# Tuning a nanobody against 7,8-dihydroneopterin aldolase

The site on 7,8-dihydroneopterin aldolase from Nocardioides zeae posed a problem of mixed chemistry. Its helices presented alanine, valine and leucine among polar and charged side chains, while the adjoining strand and loops were rich in arginine and lysine. A binder had to cover the nonpolar surface while compensating any polar group that it cut off from water.

Target sequence: MTDELAVRGIECWAHHGVFPDERREGQRFVVDLVLGLDTAPAAASDDLHDTVDYGSLTMAVKAAVESDPVDLVETVVQRIADVVLLERRVEWVRVTLHKPDAPIPTTFTDVALTIERKRGPR

Starting nanobody: QVQLVETGGGLVQPGGSLKLSCAASGSISSIRAMGWYRQAPGKQRELVATMYGNIPFISEDSVKGRFTISRDNAKNTVYLQMNSLKPEDTAVYYCNARSSGGEIEEYWGQGTQVTVSS

The predicted pose of the binder on its target:
Amino acid sequence: MTDELAVRGIECWAHHGVFPDERREGQRFVVDLVLGLDTAPAAASDDLHDTVDYGSLTMAVKAAVESDPVDLVETVVQRIADVVLLERRVEWVRVTLHKPDAPIPTTFTDVALTIERKRGPR
Amino acid sequence: QVQLVETGGGLVQPGGSLKLSCAASGSISSIRAMGWYRQAPGKQRELVATMYGNIPFISEDSVKGRFTISRDNAKNTVYLQMNSLKPEDTAVYYCNARSSGGEIEEYWGQGTQVTVSS
């Protein structure tokens, strides 16, 4: 069983999507993260090198979302998970990507995709 | 199977430069990230820089402004240009490749020693 660190509501402006207006104008995306990690070492040492620097991680996720437009939210959310797992202390990540302004011709509140990914053996 | 072949390590004076190279071969179609980690004696292995697709990620604290990561897509090769080297940069540098998918698969090179000493 692992401890959990959450970073919620990372606001991004990006140009992902299949429609020309999405690519040209962009739209808001919001990212929620839950990280699985072991907090005991940092609690014992009070040393930043023994934990995840969630400030730097947040900025890396924002940069990843705002770069290199792709067609599908599935591709974006996988990229986010891959970027988070570059931090070796993170054992697993749950990522929710929100696309609240998706160009759907009806009233709705949100389009959101949640995935979980973990570091494989080795 | 993914094979990683590293070159470019060695002994260099403080202020000098080295360029590390890592070429990937084998079943590389699933690889999404390639880059470099380093491990100094008595320290944990830490990320130096990686390319995720065409997006570079570089450690801000220890290497900002001195190291540059680049990629030659035709050769499936990633490069780490290390400038203004300091004794603190002394470590074994490991090439790392990572897949994408439900579980992240990692592949490591054998490592190349970088020593910065006067």

All structures and binding outcomes here were computed, and none was backed by experiment. Residues are numbered sequentially along each chain, without an antibody numbering scheme. Each variant was made from the best design so far and compared with it.

## 1. I104H

The predicted bottom line on I104H was far poorer binding. In the binder's CDR3 loop, I104 had rested against target L85 while its backbone hydrogen-bonded to the backbones of target K118 and G120. With histidine, no reliable pose emerged. A flat, polar ring may have been a poor replacement for a branched hydrocarbon beside leucine, and I104 stayed.

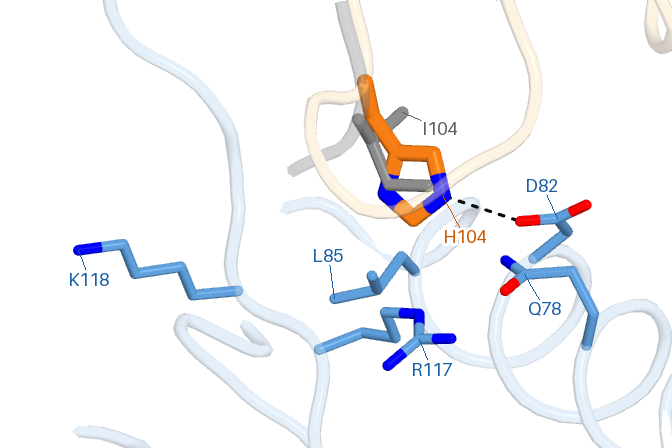
I104H near target L85, R117 and K118, with the old side chain gray, the new one orange and target residues blue. The close-ups each come from a single predicted structure, whose polar contacts are dashed; only those that persist from model to model count as bonds in the text.

## 2. N54K

Introduced into this binder, N54K was a neutral change for predicted binding. N54, in CDR2, had only grazed target D68, whereas lysine formed a salt bridge with it. Such pairs often gain little because both charges must shed water, which may have applied here. The substitution was not kept.

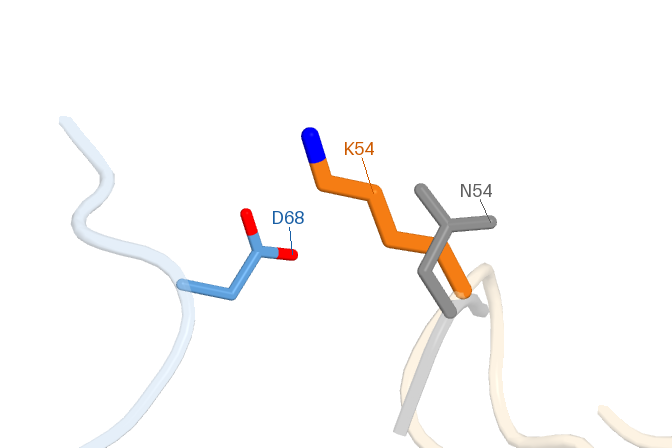
N54K beside target D68.

## 3. Y52G

The Y52G variant's modelled engagement with the target likely faded sharply. Y52, in CDR2, had lain against target R79 and D82 and hydrogen-bonded to D82. Glycine offered neither ring nor hydroxyl, and the variant could not be placed with confidence. The tyrosine appeared to be an anchor and was retained.

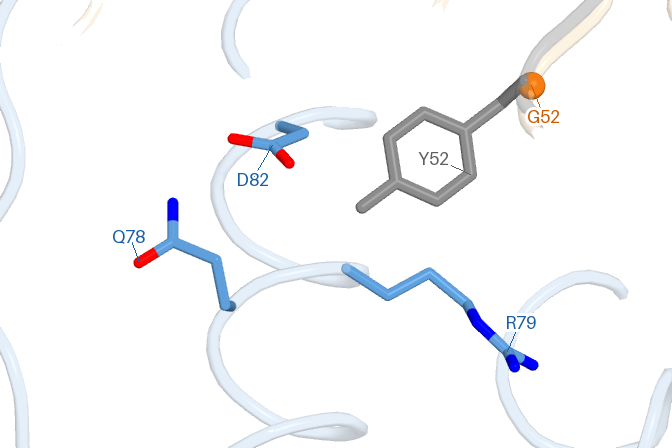
Y52G laid onto the earlier design's pose, with target Q78, R79 and D82.

## 4. R98Q

Computed binding strength for R98Q seemed higher than for the best design so far. R98, in CDR3, had touched target L86 and hydrogen-bonded to the backbone of target L85, but its positive charge sat near target R119. Glutamine bonded to the backbone of target D82 instead. It probably relieved the repulsion while still supplying a hydrogen-bond donor. R98Q was carried forward.

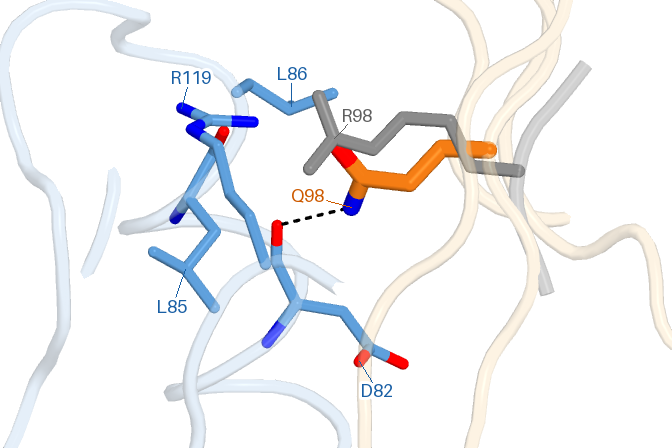
R98Q among target D82, L85, L86 and R119.

## 5. Q98I

For Q98I, the prediction came down to much poorer binding. Isoleucine could not reproduce glutamine's hydrogen bond to the backbone of target D82, and no dependable complex was found. Since both residues are uncharged, removing arginine's charge was apparently not enough: polarity or shape seemed to matter too. Q98 remained.

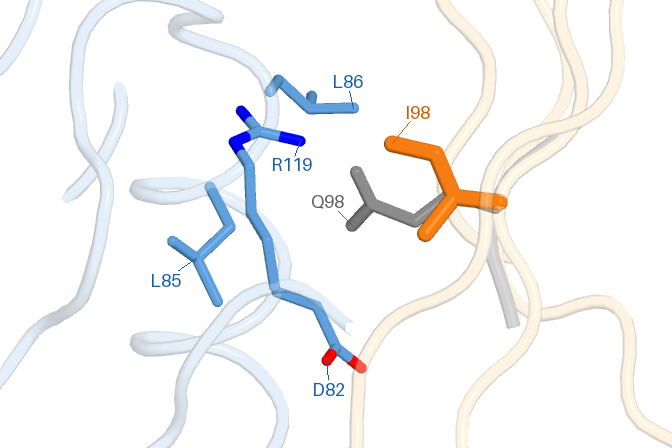
Q98I among target D82, L85, L86 and R119.

## 6. I55A

In this binder, I55A was a large setback for predicted binding. I55, in CDR2, had nestled against target S67, D68 and R79. Alanine made no lasting contact, and binder Q98 also lost its bond to the backbone of target D82. A methyl group was probably too short to support this part of the interface, so I55 stayed.

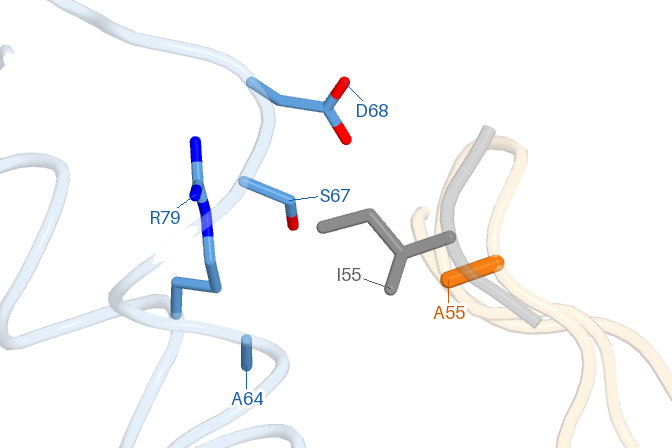
I55A with target A64, S67, D68 and R79.

## 7. E103G

With E103G, predicted engagement likely weakened. E103, in CDR3, had leaned on target K118 and G120 and formed a salt bridge with K118, which glycine merely brushed. Lost packing, lost charge or a floppier loop could each have contributed. The variant was set aside.

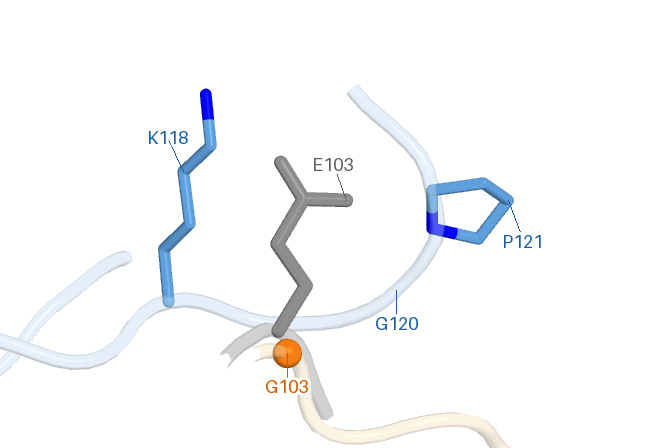
E103G near target K118, G120 and P121.

## 8. E105Y

Predicted binding for E105Y seemed stronger than for the best design so far. The CDR3 glutamate had scarcely reached target G120 and P121, while tyrosine packed against both. Aromatic rings often sit well on proline and the exposed backbone of glycine, a plausible source of the gain. Meanwhile, binder E106 switched its salt bridge from target R119 to R122, and binder E103 lost its bridge to target K118. E105Y was kept alongside R98Q.

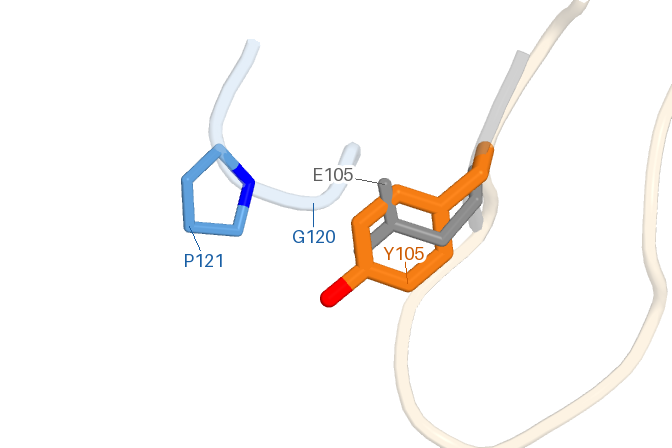
E105Y beside target G120 and P121.

## 9. G102Q

The computed verdict on G102Q was improved binding. Glycine and glutamine alike only skimmed target R117 and K118, so the direct contacts of this CDR3 position did not explain the result. Binder E106 gained packing against target R88, perhaps through a small adjustment of the loop. G102Q joined the design.

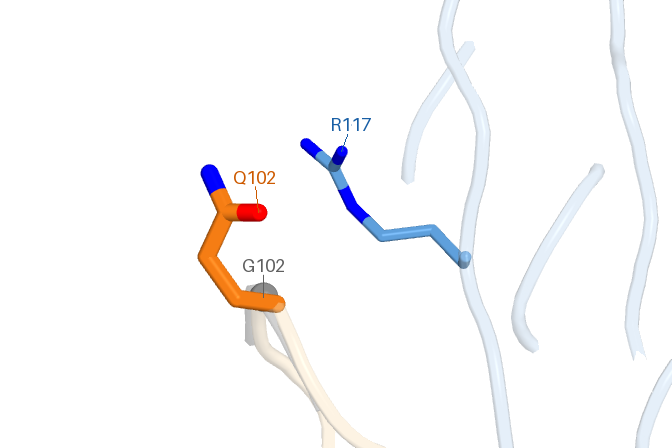
G102Q beside target R117.

## 10. I55W

Placed in this binder, I55W set predicted binding back. Tryptophan kept isoleucine's contact with target D68 and reached target A64, but gave up target S67 and R79. Binder F57 gained packing on target L86, and binder E103 regained its bridge to target K118, without offsetting the loss. The bulky ring may have fitted less well than an aliphatic chain, and it was dropped.

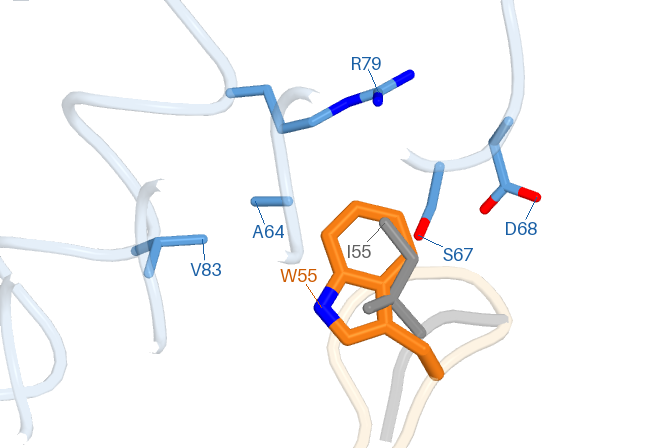
I55W with target A64, S67, D68, R79 and V83.

## 11. Y105D

The Y105D variant's modelled hold on the target likely loosened. Where tyrosine had covered target G120 and P121, aspartate just grazed G120. Binder E106 recovered its salt bridge to target R119 but stopped packing on target R88. With both acidic residues faring worse than tyrosine, position 105 seemed to need a broad packing surface more than a negative charge. Y105 stayed.

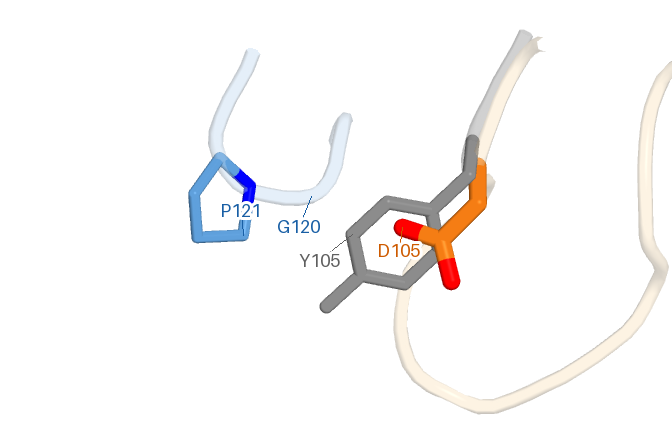
Y105D beside target G120 and P121.

## 12. G101S

Expected binding strength for G101S seemed lower than for the best design so far. The backbone of G101, in CDR3, had hydrogen-bonded to target Q78 and R117, and serine kept only the Q78 bond. Binder Q98 and E106 lost packing on target L86 and R88, respectively, although binder E103 bridged to target K118 again. Glycine, which was retained, may have allowed a backbone shape or close approach that a side chain hindered.

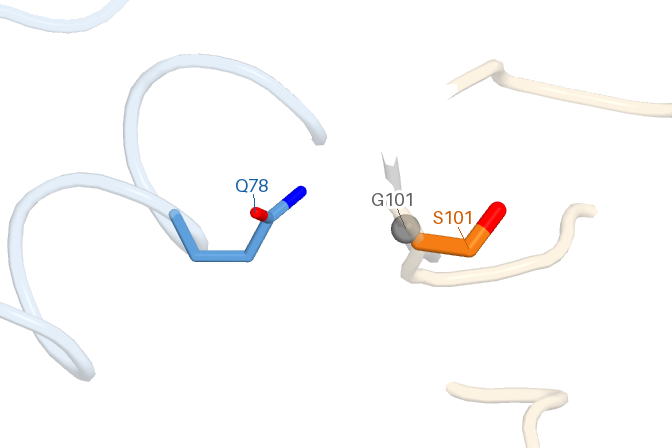
G101S beside target Q78.

## 13. E103V

The upshot for E103V was that predicted binding was essentially unaffected. Glutamate had packed against target K118 and G120; valine kept the K118 contact, and binder I104 gained one with target D82. Set beside the earlier loss with glycine, this suggested that having a side chain mattered more than its charge. E103 was left in place.

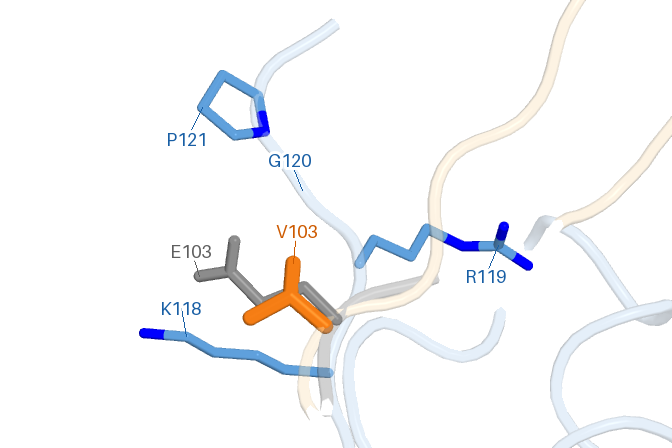
E103V near target K118, R119, G120 and P121.

## 14. I55L+P56I+I58G

Introduced together into CDR2, I55L+P56I+I58G improved predicted binding. Position 55 moved from target S67, D68 and R79 to the helical A63 and A64, whose methyl groups are natural partners for leucine. Binder positions 56 and 58 made no stable target contact before or after, but exchanging proline and adding glycine could have reshaped the loop.

Binder F57 gained packing on target L86, while framework Y37 lost its hydrogen bond to that residue's backbone. No substitution could be credited alone, and all three were carried forward.

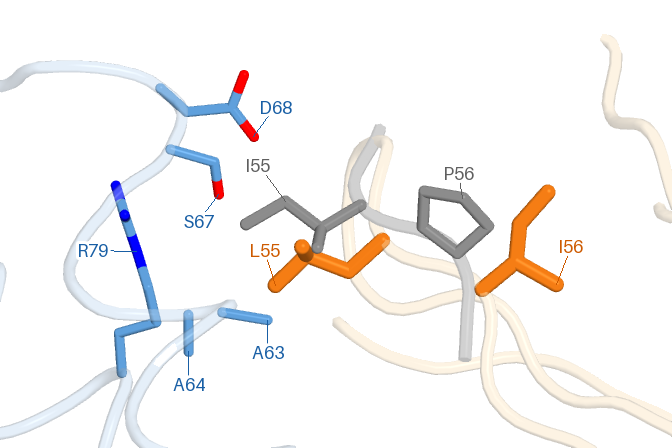
I55L and P56I with target A63, A64, S67, D68 and R79.

## 15. Q98I+G101W+Y105N

For Q98I+G101W+Y105N, computed engagement likely fell steeply. Isoleucine lost the bond to the backbone of target D82 and hardly met target L86. Tryptophan lost the backbone bonds to target Q78 and R117, and asparagine only brushed target G120 and P121. A restored salt bridge between binder E106 and target R119 did not compensate. The damage could not be apportioned among these CDR3 substitutions, and none was kept.

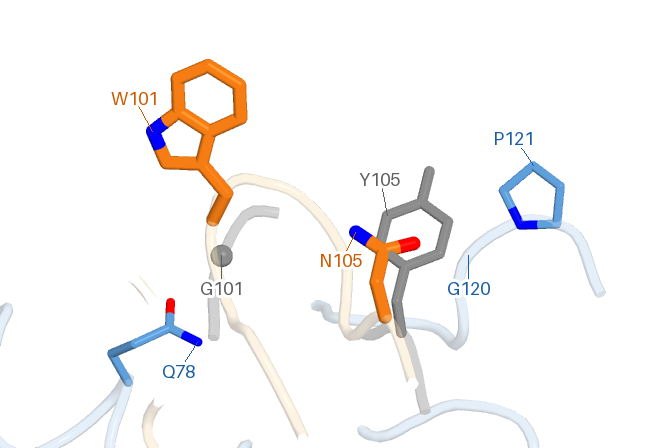
G101W and Y105N with target Q78, G120 and P121.

## 16. N54S

Predicted binding strength for N54S seemed level with the best design so far. Serine turned asparagine's glancing contact with target D68 into a hydrogen bond. As with lysine earlier, a new polar link to this loop residue brought no clear benefit, possibly because water served it about as well. N54 stayed.

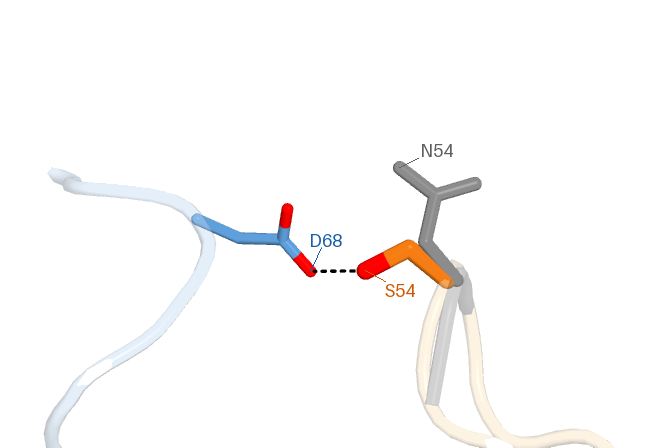
N54S beside target D68.

## 17. E103V

The bottom line on E103V, now tried with the altered CDR2, was again little change in predicted binding. Glutamate's packing on target K118 and G120 gave way to faint contacts with K118, R119 and G120, and binder Y105 stopped packing on target P121. Valine thus seemed tolerated in both backgrounds, even with looser contacts, but it was not adopted.

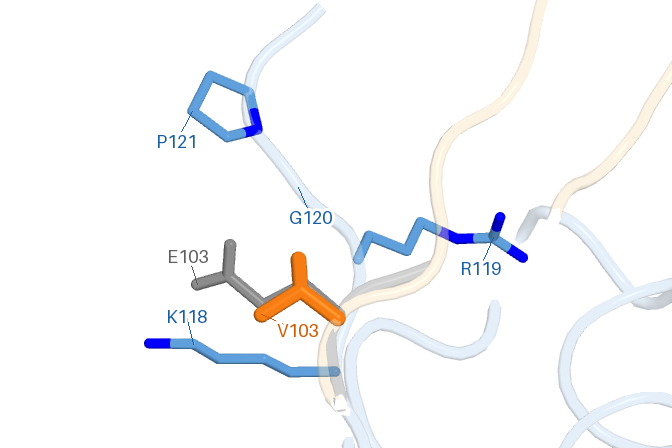
E103V with target K118, R119, G120 and P121.

## 18. S100Y

Brought into this binder, S100Y was a major setback for modelled binding. S100, in CDR3, had hydrogen-bonded to target D82, whereas tyrosine only pressed against it. Binder Y52 and L55 lost packing on target V83 and A63, respectively, and binder Q98 lost its bond to the backbone of D82. The large ring probably wedged neighbouring contacts apart, and S100 remained.

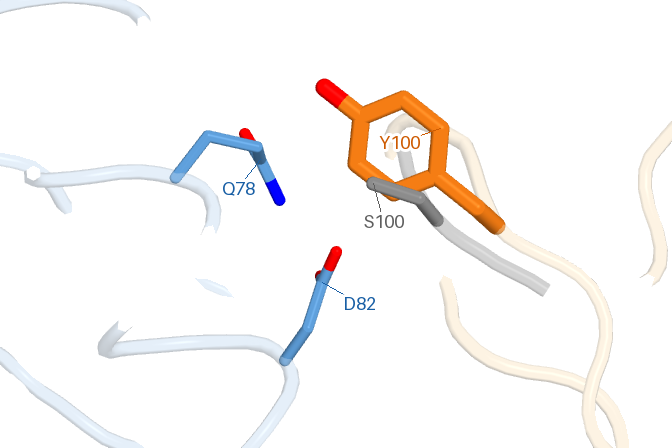
S100Y near target Q78 and D82.

## 19. L55A

The L55A variant's predicted engagement likely faded. Leucine had reached target A63 and A64, while alanine held no persistent contact. This echoed I55A and suggested that position 55 needed nonpolar reach in either version of the loop. L55 was retained.

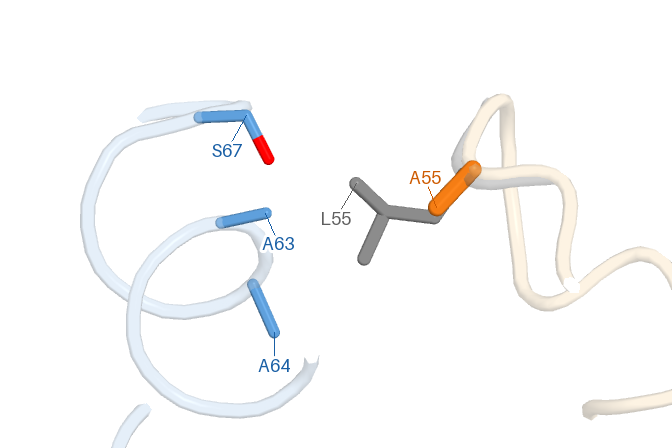
L55A near target A63, A64 and S67.

## The resulting design and what the predictions favored

The best design overall came from variant 14 and carried I55L+P56I+I58G+R98Q+G102Q+E105Y. Its predicted binding was far better than that of the starting nanobody, and its interface was modelled with confidence.

Final sequence: QVQLVETGGGLVQPGGSLKLSCAASGSISSIRAMGWYRQAPGKQRELVATMYGNLIFGSEDSVKGRFTISRDNAKNTVYLQMNSLKPEDTAVYYCNAQSSGQEIYEYWGQGTQVTVSS

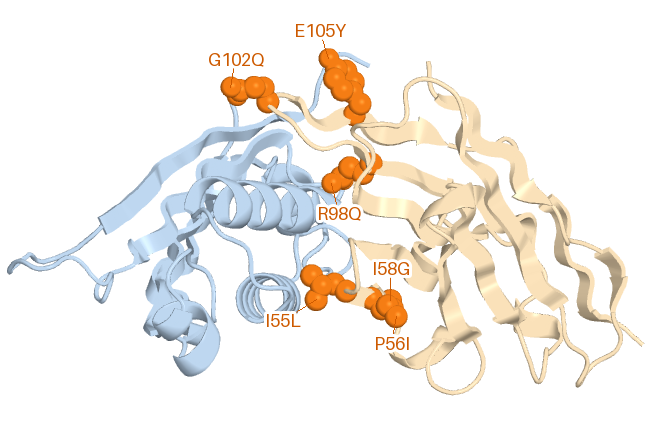
The whole final complex, with the target pale blue, the binder pale orange and side chains that differ from the start as orange spheres.

Around target D82, the predictions favored well-fitted hydrogen-bond donors on the binder: aromatic Y52, small S100 and uncharged Q98. They also favored preserving the CDR3 backbone bonds, with glycine at 101 facing target Q78 and R117, and isoleucine at 104 pairing with target K118 and G120 while covering L85.

Packing completed the interface. Binder position 55 suited a medium-sized aliphatic chain, and position 105 an aromatic ring over target G120 and P121. Glutamine was preferred to glycine at 102, for unclear reasons. Binder F57 covered target A60, V83 and L86, while binder Y37, E106 and W108 gathered around target R88, though none of these four was varied.

The predictions argued against arginine or isoleucine at 98, bulk at 100, a side chain at 101, histidine at 104, tryptophan at 55 and acidic residues at 105, and against trimming 52, 55 or 103 to a minimal residue. Extra polar links from position 54 to target D68 made little difference, so a new bond alone was no guarantee of better predicted binding.